The site on SoxS, a transcriptional regulator of the superoxide response in Enterobacterales, posed an awkward chemical problem. Its helices and loops were crowded with arginines, whose flexible, positively charged side chains can be as comfortable in water as against a partner, and among them lay a tryptophan and some smaller residues. An 80-residue minibinder had to meet this surface with two helices. All structures and binding changes described here were predicted by computation, not observed in experiments.

The target sequence: MSHQEIINTLTAWIDEHIDQPMNIDVVAKKSGYSKWYLQRMFRTVKRQTLGEYIRQRRLLMAAEALRTTERPIFDIAMDYGYVSQQTFSRVFRREFDRTPTDYRQSA

The starting binder, which served as the first baseline: SLSNKEIFEIIKASLNAERRGKKRKLLIMKAKDIAQTLADGGGEAAAKEIAAINKEYESRIREVDQIIDDEIAEIKKQLQ

Backbone model:
Amino acid sequence: MSHQEIINTLTAWIDEHIDQPMNIDVVAKKSGYSKWYLQRMFRTVKRQTLGEYIRQRRLLMAAEALRTTERPIFDIAMDYGYVSQQTFSRVFRREFDRTPTDYRQSA
Amino acid sequence: SLSNKEIFEIIKASLNAERRGKKRKLLIMKAKDIAQTLADGGGEAAAKEIAAINKEYESRIREVDQIIDDEIAEIKKQLQ
């Protein structure tokens, strides 16, 4: 299995479990790969660390939920692992240059 | 020519410089997040969000340390 195929499998698993605690220790335990090797593969294939990938994925999946559902922003924030709607809004605004509400309205 | 010990110390110094640079960048970003939180308003809500910011950046800094520590250990192993 190529590094690309391994990373595709791991990212699919990460996406499926994104609402749970997720970090290099959890992924290493699930995959059986060393933490060093996992970070090397992510750097090679995704050009970022696993932690950077997870933070980016949570935000992108929350953005998709904002566009494709009418779910309350609070519920979306909780589903994607943010400790509060205030924290979600801060992180979202930092990365998207608009609030979750504004993003949803402009989609 | 350089011994394996000398090569390891050069690589370790480079990795420690990378560690310091990444931590500095994270601390600058943390300061910006805190400043924005205070600009948005004060009181208990700001204090709670600042605590969340502190926890977020503490976790990201630990990630940097873990990555660099693992790289140093792996290079040391390879040069033995």

The first mutant changed glutamate 63 to tyrosine and glutamate 71 to aspartate, both on the binder's second helix. Glu63 had formed a salt bridge with the target's Arg55 and a hydrogen bond to its Gly51 backbone, while Glu71 had paired with target Arg40 and both packed against and hydrogen-bonded to Trp36. The pair was computed to be strongly unfavorable, leaving no reliable binding pose. Tyrosine removed a charge and aspartate shortened the reach of another, so either could have been responsible.

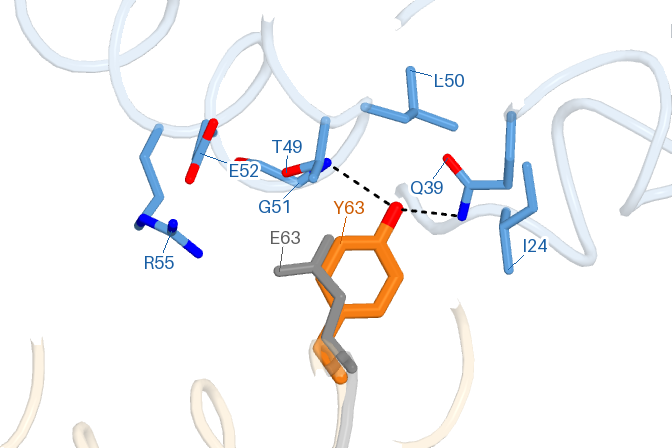
Glutamate 63 to tyrosine near target Gly51 and Arg55, with the old side chain gray, the new one orange and the target's residues blue. These views use one predicted model apiece and draw its polar contacts as dashes; the text counts only contacts that most of the models share.

On the first helix, lysine 5 to glutamate was combined with isoleucine 11 to leucine, at positions that had made no lasting contact with SoxS. These swaps were computed to be neutral, and the baseline stayed. Neither new residue engaged the target, which probably explained why even a charge reversal was tolerated.

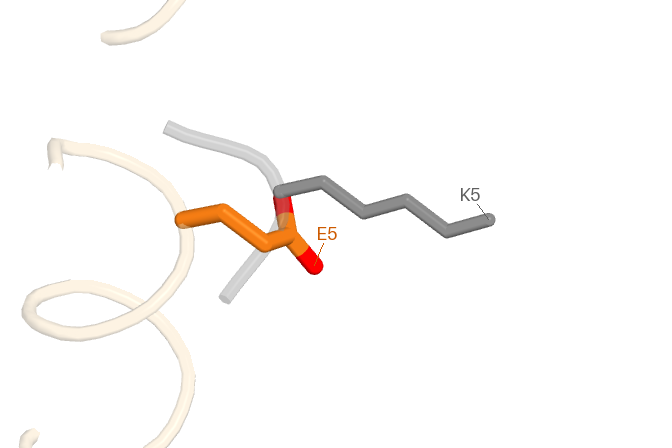
Lysine 5 to glutamate, with no target residue close enough to draw.

Next came glutamate 56 to glutamine and glutamate 63 to aspartate. Glu56 had bridged the target's Arg90 and Arg94, and Glu63 had held its Arg55 and Gly51. Conservative as they looked, the swaps were computed to be very unfavorable, and the binder could not be placed with confidence. Glutamine kept length without charge and aspartate kept charge without length, suggesting that these salt bridges might need both.

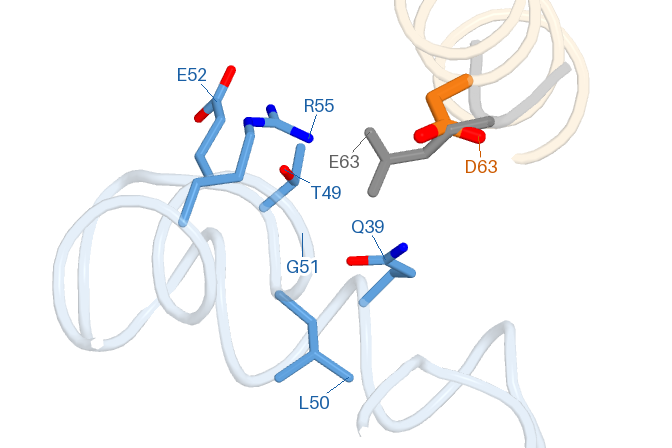
Glutamate 63 to aspartate beside target Gly51, Glu52 and Arg55.

Glutamate 63 to lysine was then tried with isoleucine 67 to leucine. Along the same helix as the Glu63 bridge to target Arg55, Ile67 had rested on the target's Gln39 and Thr49. The computed effect was severely unfavorable, with no dependable pose. A lysine facing Arg55 would turn attraction into repulsion, although the altered branching at position 67 could also have contributed.

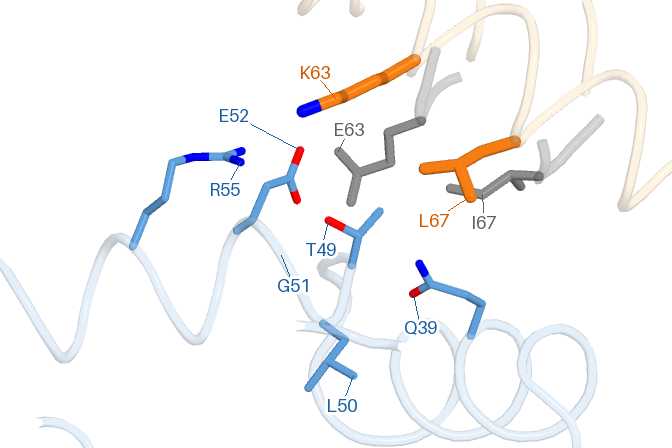
Glutamate 63 to lysine and isoleucine 67 to leucine, with target Gln39, Thr49 and Arg55.

Another mutant took glutamate 49 to serine and glutamine 66 to leucine. Glu49 had packed against the target's Gln86, Thr87 and Arg90, hydrogen-bonding to the threonine and pairing with the arginine, whereas Gln66 had only grazed target Lys35. This was computed to be highly unfavorable, and no convincing complex emerged. The short, neutral serine seemed the likelier cause, given how much Glu49 had done.

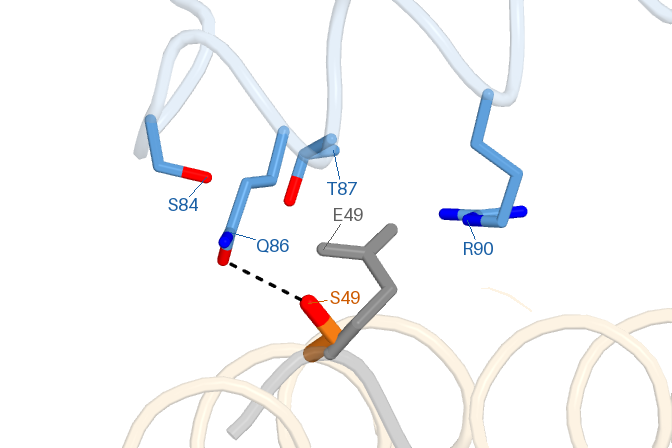
Glutamate 49 to serine among target Gln86, Thr87 and Arg90.

Glutamate 49 to leucine and glutamate 71 to glutamine altered opposite ends of the interface, where the glutamates had paired with target Arg90 and Arg40, respectively. Together they were computed to be strongly unfavorable, and the pose became uncertain. Leucine could still offer packing and glutamine hydrogen bonds, but neither could supply the negative charge that the arginines apparently preferred.

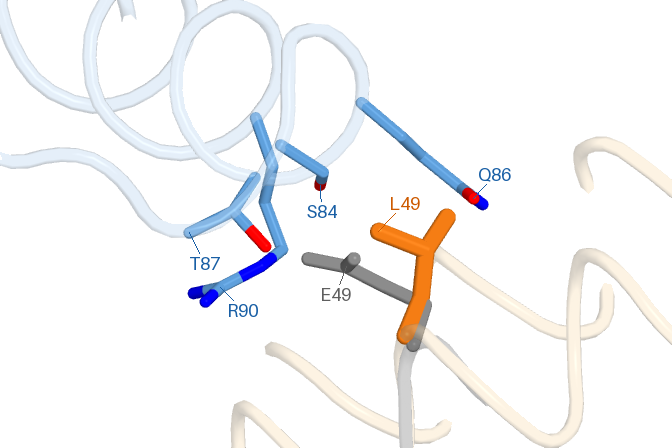
Glutamate 49 to leucine, overlaid on the baseline pose near target Gln86, Thr87 and Arg90.

Alanine 31 to glycine and valine 64 to isoleucine involved one residue on each helix, neither in steady contact with the target. The mutant was computed to be neither favorable nor unfavorable and was not kept. Both positions remained out of contact, and glycine's usual cost to a helix was not evident in the result.

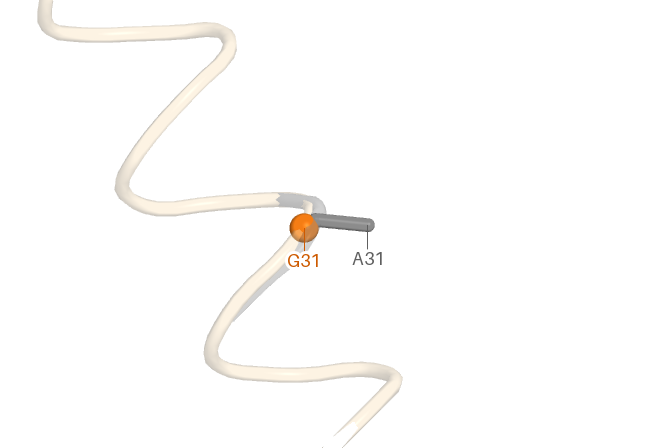
Alanine 31 to glycine, with no target residue near enough to show.

A triple mutant combined aspartate 33 to tryptophan, isoleucine 53 to tyrosine and glutamate 56 to glycine. Asp33 and Glu56 had converged from different helices on the target's Arg90 and Arg94, and Ile53 had leaned on Arg90. The combination was computed to be very unfavorable, with no trustworthy placement. Aromatic rings can stack on arginine, but here they probably crowded the site while its neutralizing charges were stripped away.

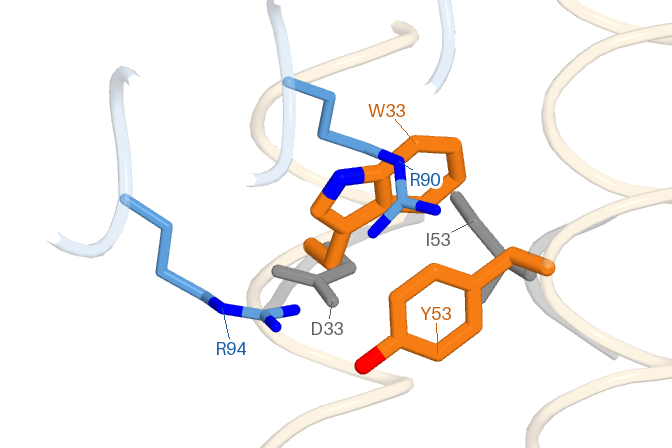
Aspartate 33 to tryptophan and isoleucine 53 to tyrosine, overlaid on the baseline pose by target Arg90 and Arg94.

Glutamate 49 to proline and glutamate 56 to alanine replaced residues that had shared the target's Arg90. Their computed effect was sharply unfavorable, and a well-defined pose was lost. Besides removing both carboxylates, the mutant put proline into a helix, where its lack of a backbone amide hydrogen may have added strain.

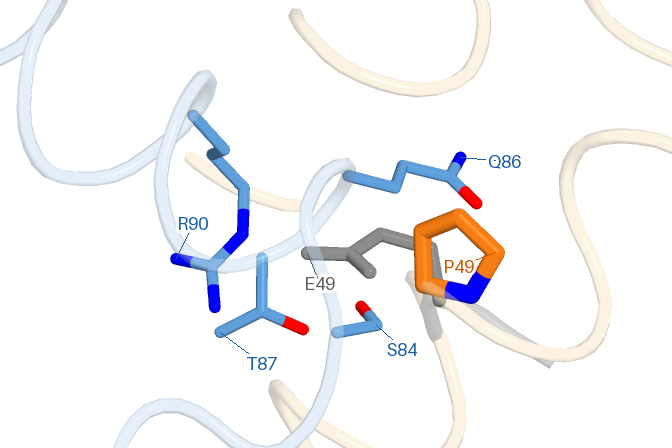
Glutamate 49 to proline, overlaid on the baseline pose near target Thr87 and Arg90.

Aspartate 40 to histidine was paired with glutamate 56 to aspartate. The binder's Asp40 had formed a salt bridge with target Arg93, and Glu56 had reached Arg90 and Arg94. The swaps were computed to be unfavorable. His40 merely brushed Arg93, and Asp56 lost its arginine partners, retaining only a faint contact with target Arg55. The binder's Glu63 also gave up its bridge to Arg55 and gained a hydrogen bond to target Gln39. Charge alone thus seemed insufficient at position 56 without the length to deliver it.

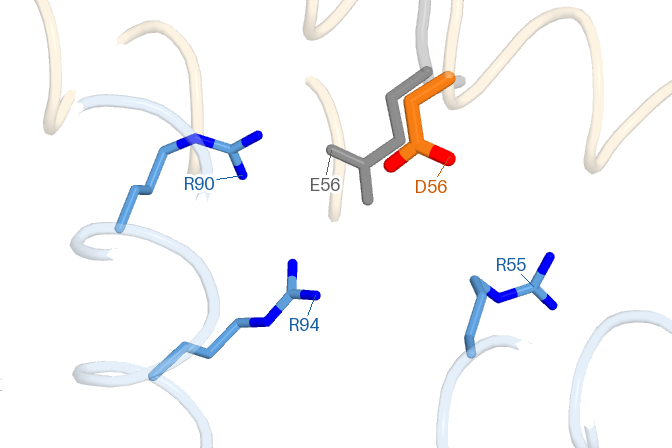
Glutamate 56 to aspartate, with target Arg55, Arg90 and Arg94.

With glutamate 49 to lysine and glutamate 63 to valine, the swaps fell on partners of the target's Arg90 and Arg55. This mutant was computed to be markedly unfavorable and yielded no credible pose. Lysine would bring like charge to Arg90, while valine could neither pair with Arg55 nor hydrogen-bond to the target backbone.

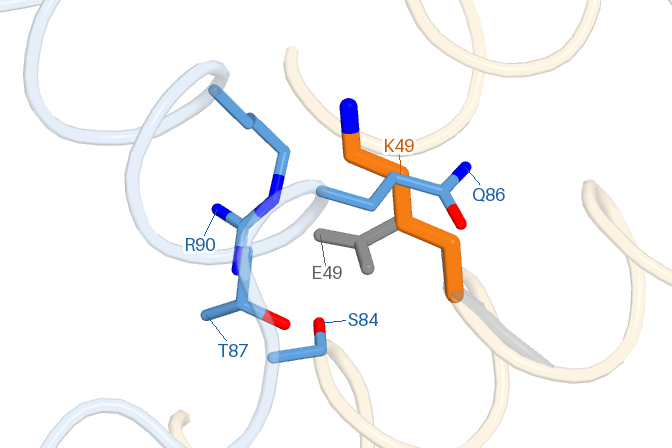
Glutamate 49 to lysine, overlaid on the baseline pose beside target Gln86, Thr87 and Arg90.

Glutamate 63 to tyrosine returned, now with glutamine 66 to phenylalanine and glutamate 74 to leucine. The original residues had, respectively, bridged to target Arg55, skimmed Lys35 and packed against Trp36. The set was computed to be strongly unfavorable, without a confident binding arrangement. Whatever hydrophobic surface it added apparently could not offset the lost Glu63 interactions, though the individual effects remained unresolved.

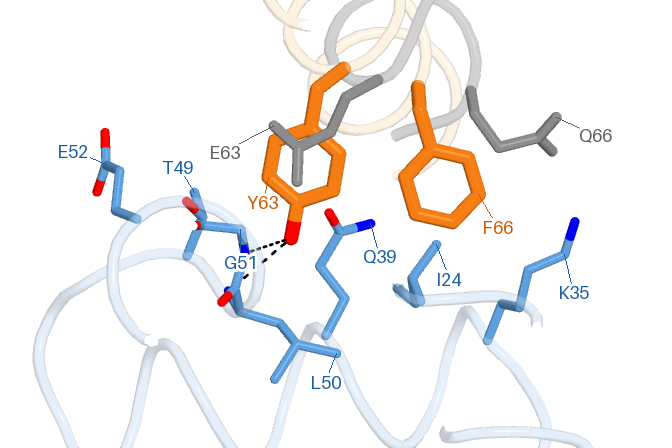
Glutamate 63 to tyrosine and glutamine 66 to phenylalanine near target Lys35, Gln39 and Gly51.

Aspartate 40 to glycine and glutamate 74 to serine trimmed side chains that had paired with target Arg93 and lain against target Trp36. The computed change was heavily unfavorable, and the binder's position was no longer clear. The small replacements presumably gave up both interactions, and both are poorer helix formers than glutamate.

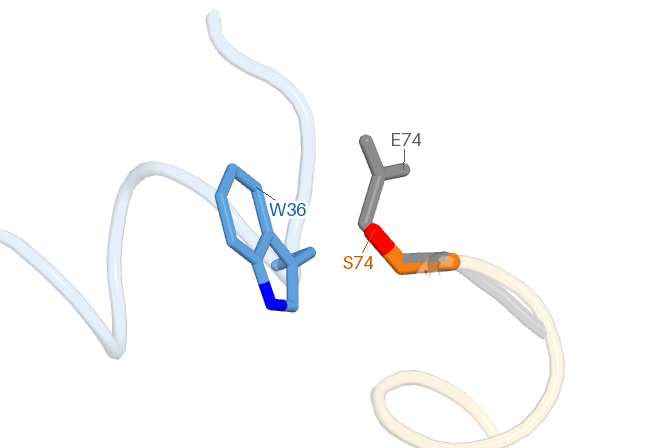
Glutamate 74 to serine, overlaid on the baseline pose next to target Trp36.

Alanine 52 to valine was then combined with valine 64 to isoleucine. The binder's Ala52 had only just reached the target's Val83 and Thr87, and Val64 had no steady partner. The pair was computed to be favorable and became the baseline. Val52 now packed against Val83, a natural hydrophobic match, while Ile64 stayed out of contact. Since Ile64 had already appeared in a neutral mutant, the added bulk at position 52 was the more plausible explanation.

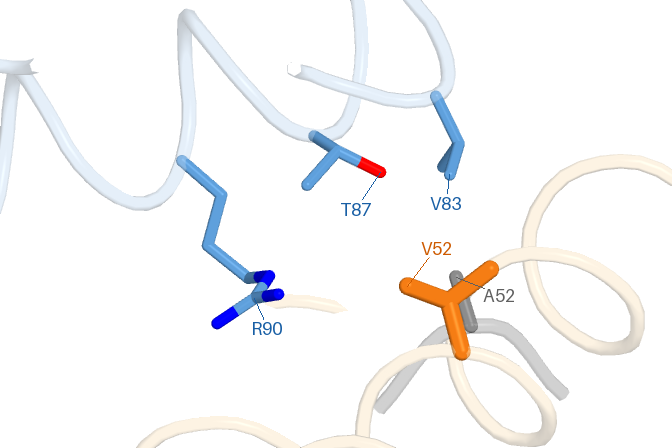
Alanine 52 to valine, with target Val83, Thr87 and Arg90.

On that background came lysine 22 to tyrosine, arginine 24 to alanine and leucine 27 to lysine, all at first-helix positions without stable target contacts. They were computed to be favorable and were carried forward. Only Tyr22 reached SoxS, lightly touching Arg43 and Gln48. Elsewhere, the binder's Gln36 settled against target Arg93 and its Arg60 paired with target Glu52. Meanwhile, Glu63 drew near that like-charged glutamate and lost hydrogen bonds to target Thr49 and Gly51, and the binder's Asp70 left target Trp36. Less positive charge near Arg43 may have helped, but these mixed changes singled out no one swap.

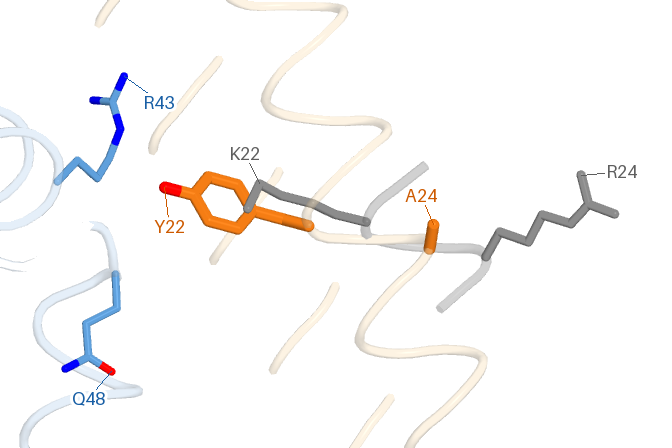
Lysine 22 to tyrosine and arginine 24 to alanine, with target Arg43 and Gln48.

Glutamate 56 to aspartate, arginine 60 to histidine and isoleucine 67 to tyrosine followed. In this baseline, Glu56 had paired with target Arg90, and Ile67 had packed on Gln39 and Thr49. Arg60 had bridged to target Glu52 while lying against Arg55 and near Arg94, despite their like charge. The mutant was computed to be strongly unfavorable. His60 packed on and hydrogen-bonded to Arg55, and Tyr67 packed on Gln39 and Arg43, hydrogen-bonding to the latter. However, Asp56 scarcely reached Arg90 and the Glu52 bridge was gone, so the lost charge pairs probably outweighed the new contacts.

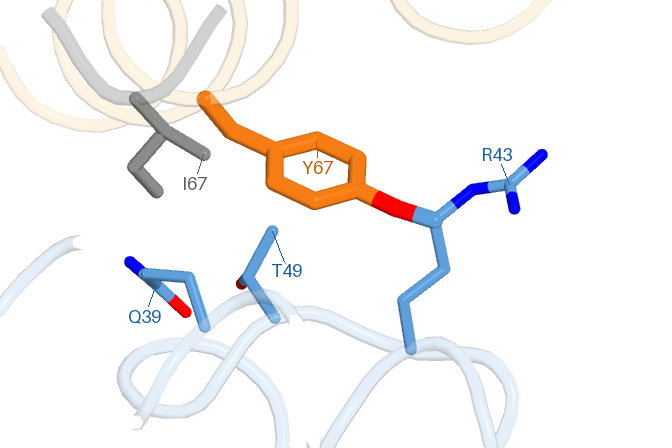
Isoleucine 67 to tyrosine among target Gln39, Arg43 and Thr49.

Aspartate 65 to glutamate and glutamine 78 to isoleucine changed one residue with no steady partner and another that had glanced off the target's Trp36. These swaps were computed to be favorable and entered the baseline. Ile78 packed against Trp36, joined by the binder's Ile75, while its Glu18 gained a salt bridge to target Arg40 and packing against Arg43. Covering the indole with hydrocarbon was a likely benefit, though Glu65, still out of contact, might have helped by stabilizing the helix.

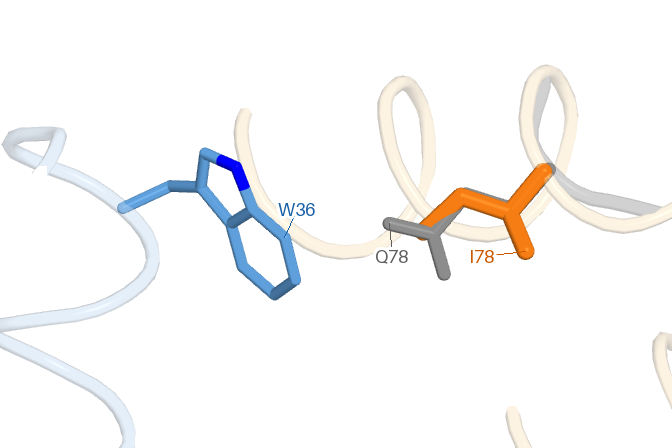
Glutamine 78 to isoleucine beside target Trp36.

Aspartate 40 to phenylalanine and glutamate 56 to threonine replaced the binder's salt-bridge partners for target Arg93 and Arg90. The result was computed to be unfavorable. Phe40 did pack against Arg93, but Thr56 made no lasting contact, and Arg60 lost its bridge to target Glu52. New hydrogen bonds, from the binder's Gln36 to the Arg90 backbone and from its Ala45 backbone to target Gln86, apparently did not compensate.

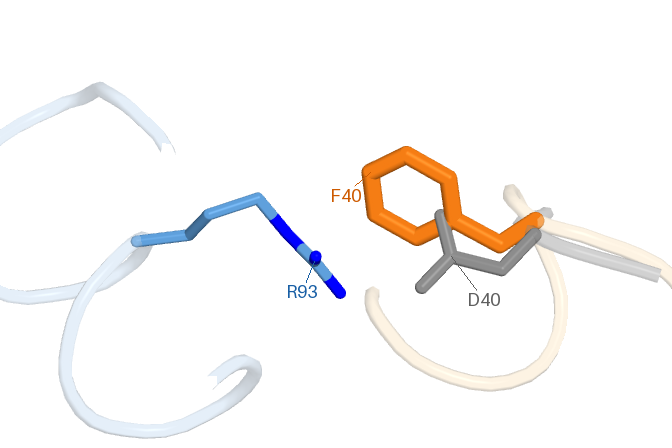
Aspartate 40 to phenylalanine next to target Arg93.

The best design therefore carried Tyr22, Ala24, Lys27, Val52, Ile64, Glu65 and Ile78. It was computed to be far more favorable than the start, with a confidently predicted interface.

Its sequence: SLSNKEIFEIIKASLNAERRGYKAKLKIMKAKDIAQTLADGGGEAAAKEIAVINKEYESRIREIEQIIDDEIAEIKKILQ

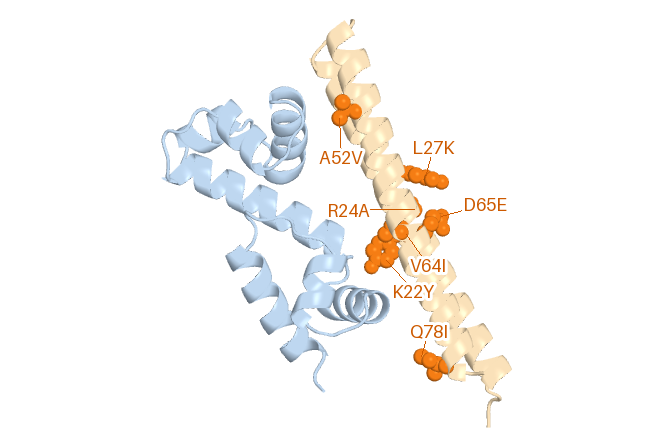
The final complex, with the target pale blue, the binder pale orange and the side chains that differ from the start as orange spheres.

Overall, the predictions favored a binder that met the arginines of SoxS with well-placed acids: Asp33, Glu49 and Glu56 around Arg90, with Asp33 also serving Arg94; Asp40 at Arg93; Glu63 at Arg55; and Glu18 and Glu71 at Arg40 and Arg43. The case was strongest for full-length glutamates at 49, 56 and 63, although every swap there came with others. Between the acids, the preferred binder kept Ile53 against target Arg90, Ile67 against Gln39 and Thr49, and Arg60 paired with Glu52.

The predicted gains came with hydrophobic or aromatic side chains at previously underused positions: Val52 on target Val83, Tyr22 on Arg43, and Ile78 joining Glu74 and Ile75 on Trp36. The changes to avoid were shortening, neutralizing or reversing the interface acids, or trading their salt bridges for aromatic bulk.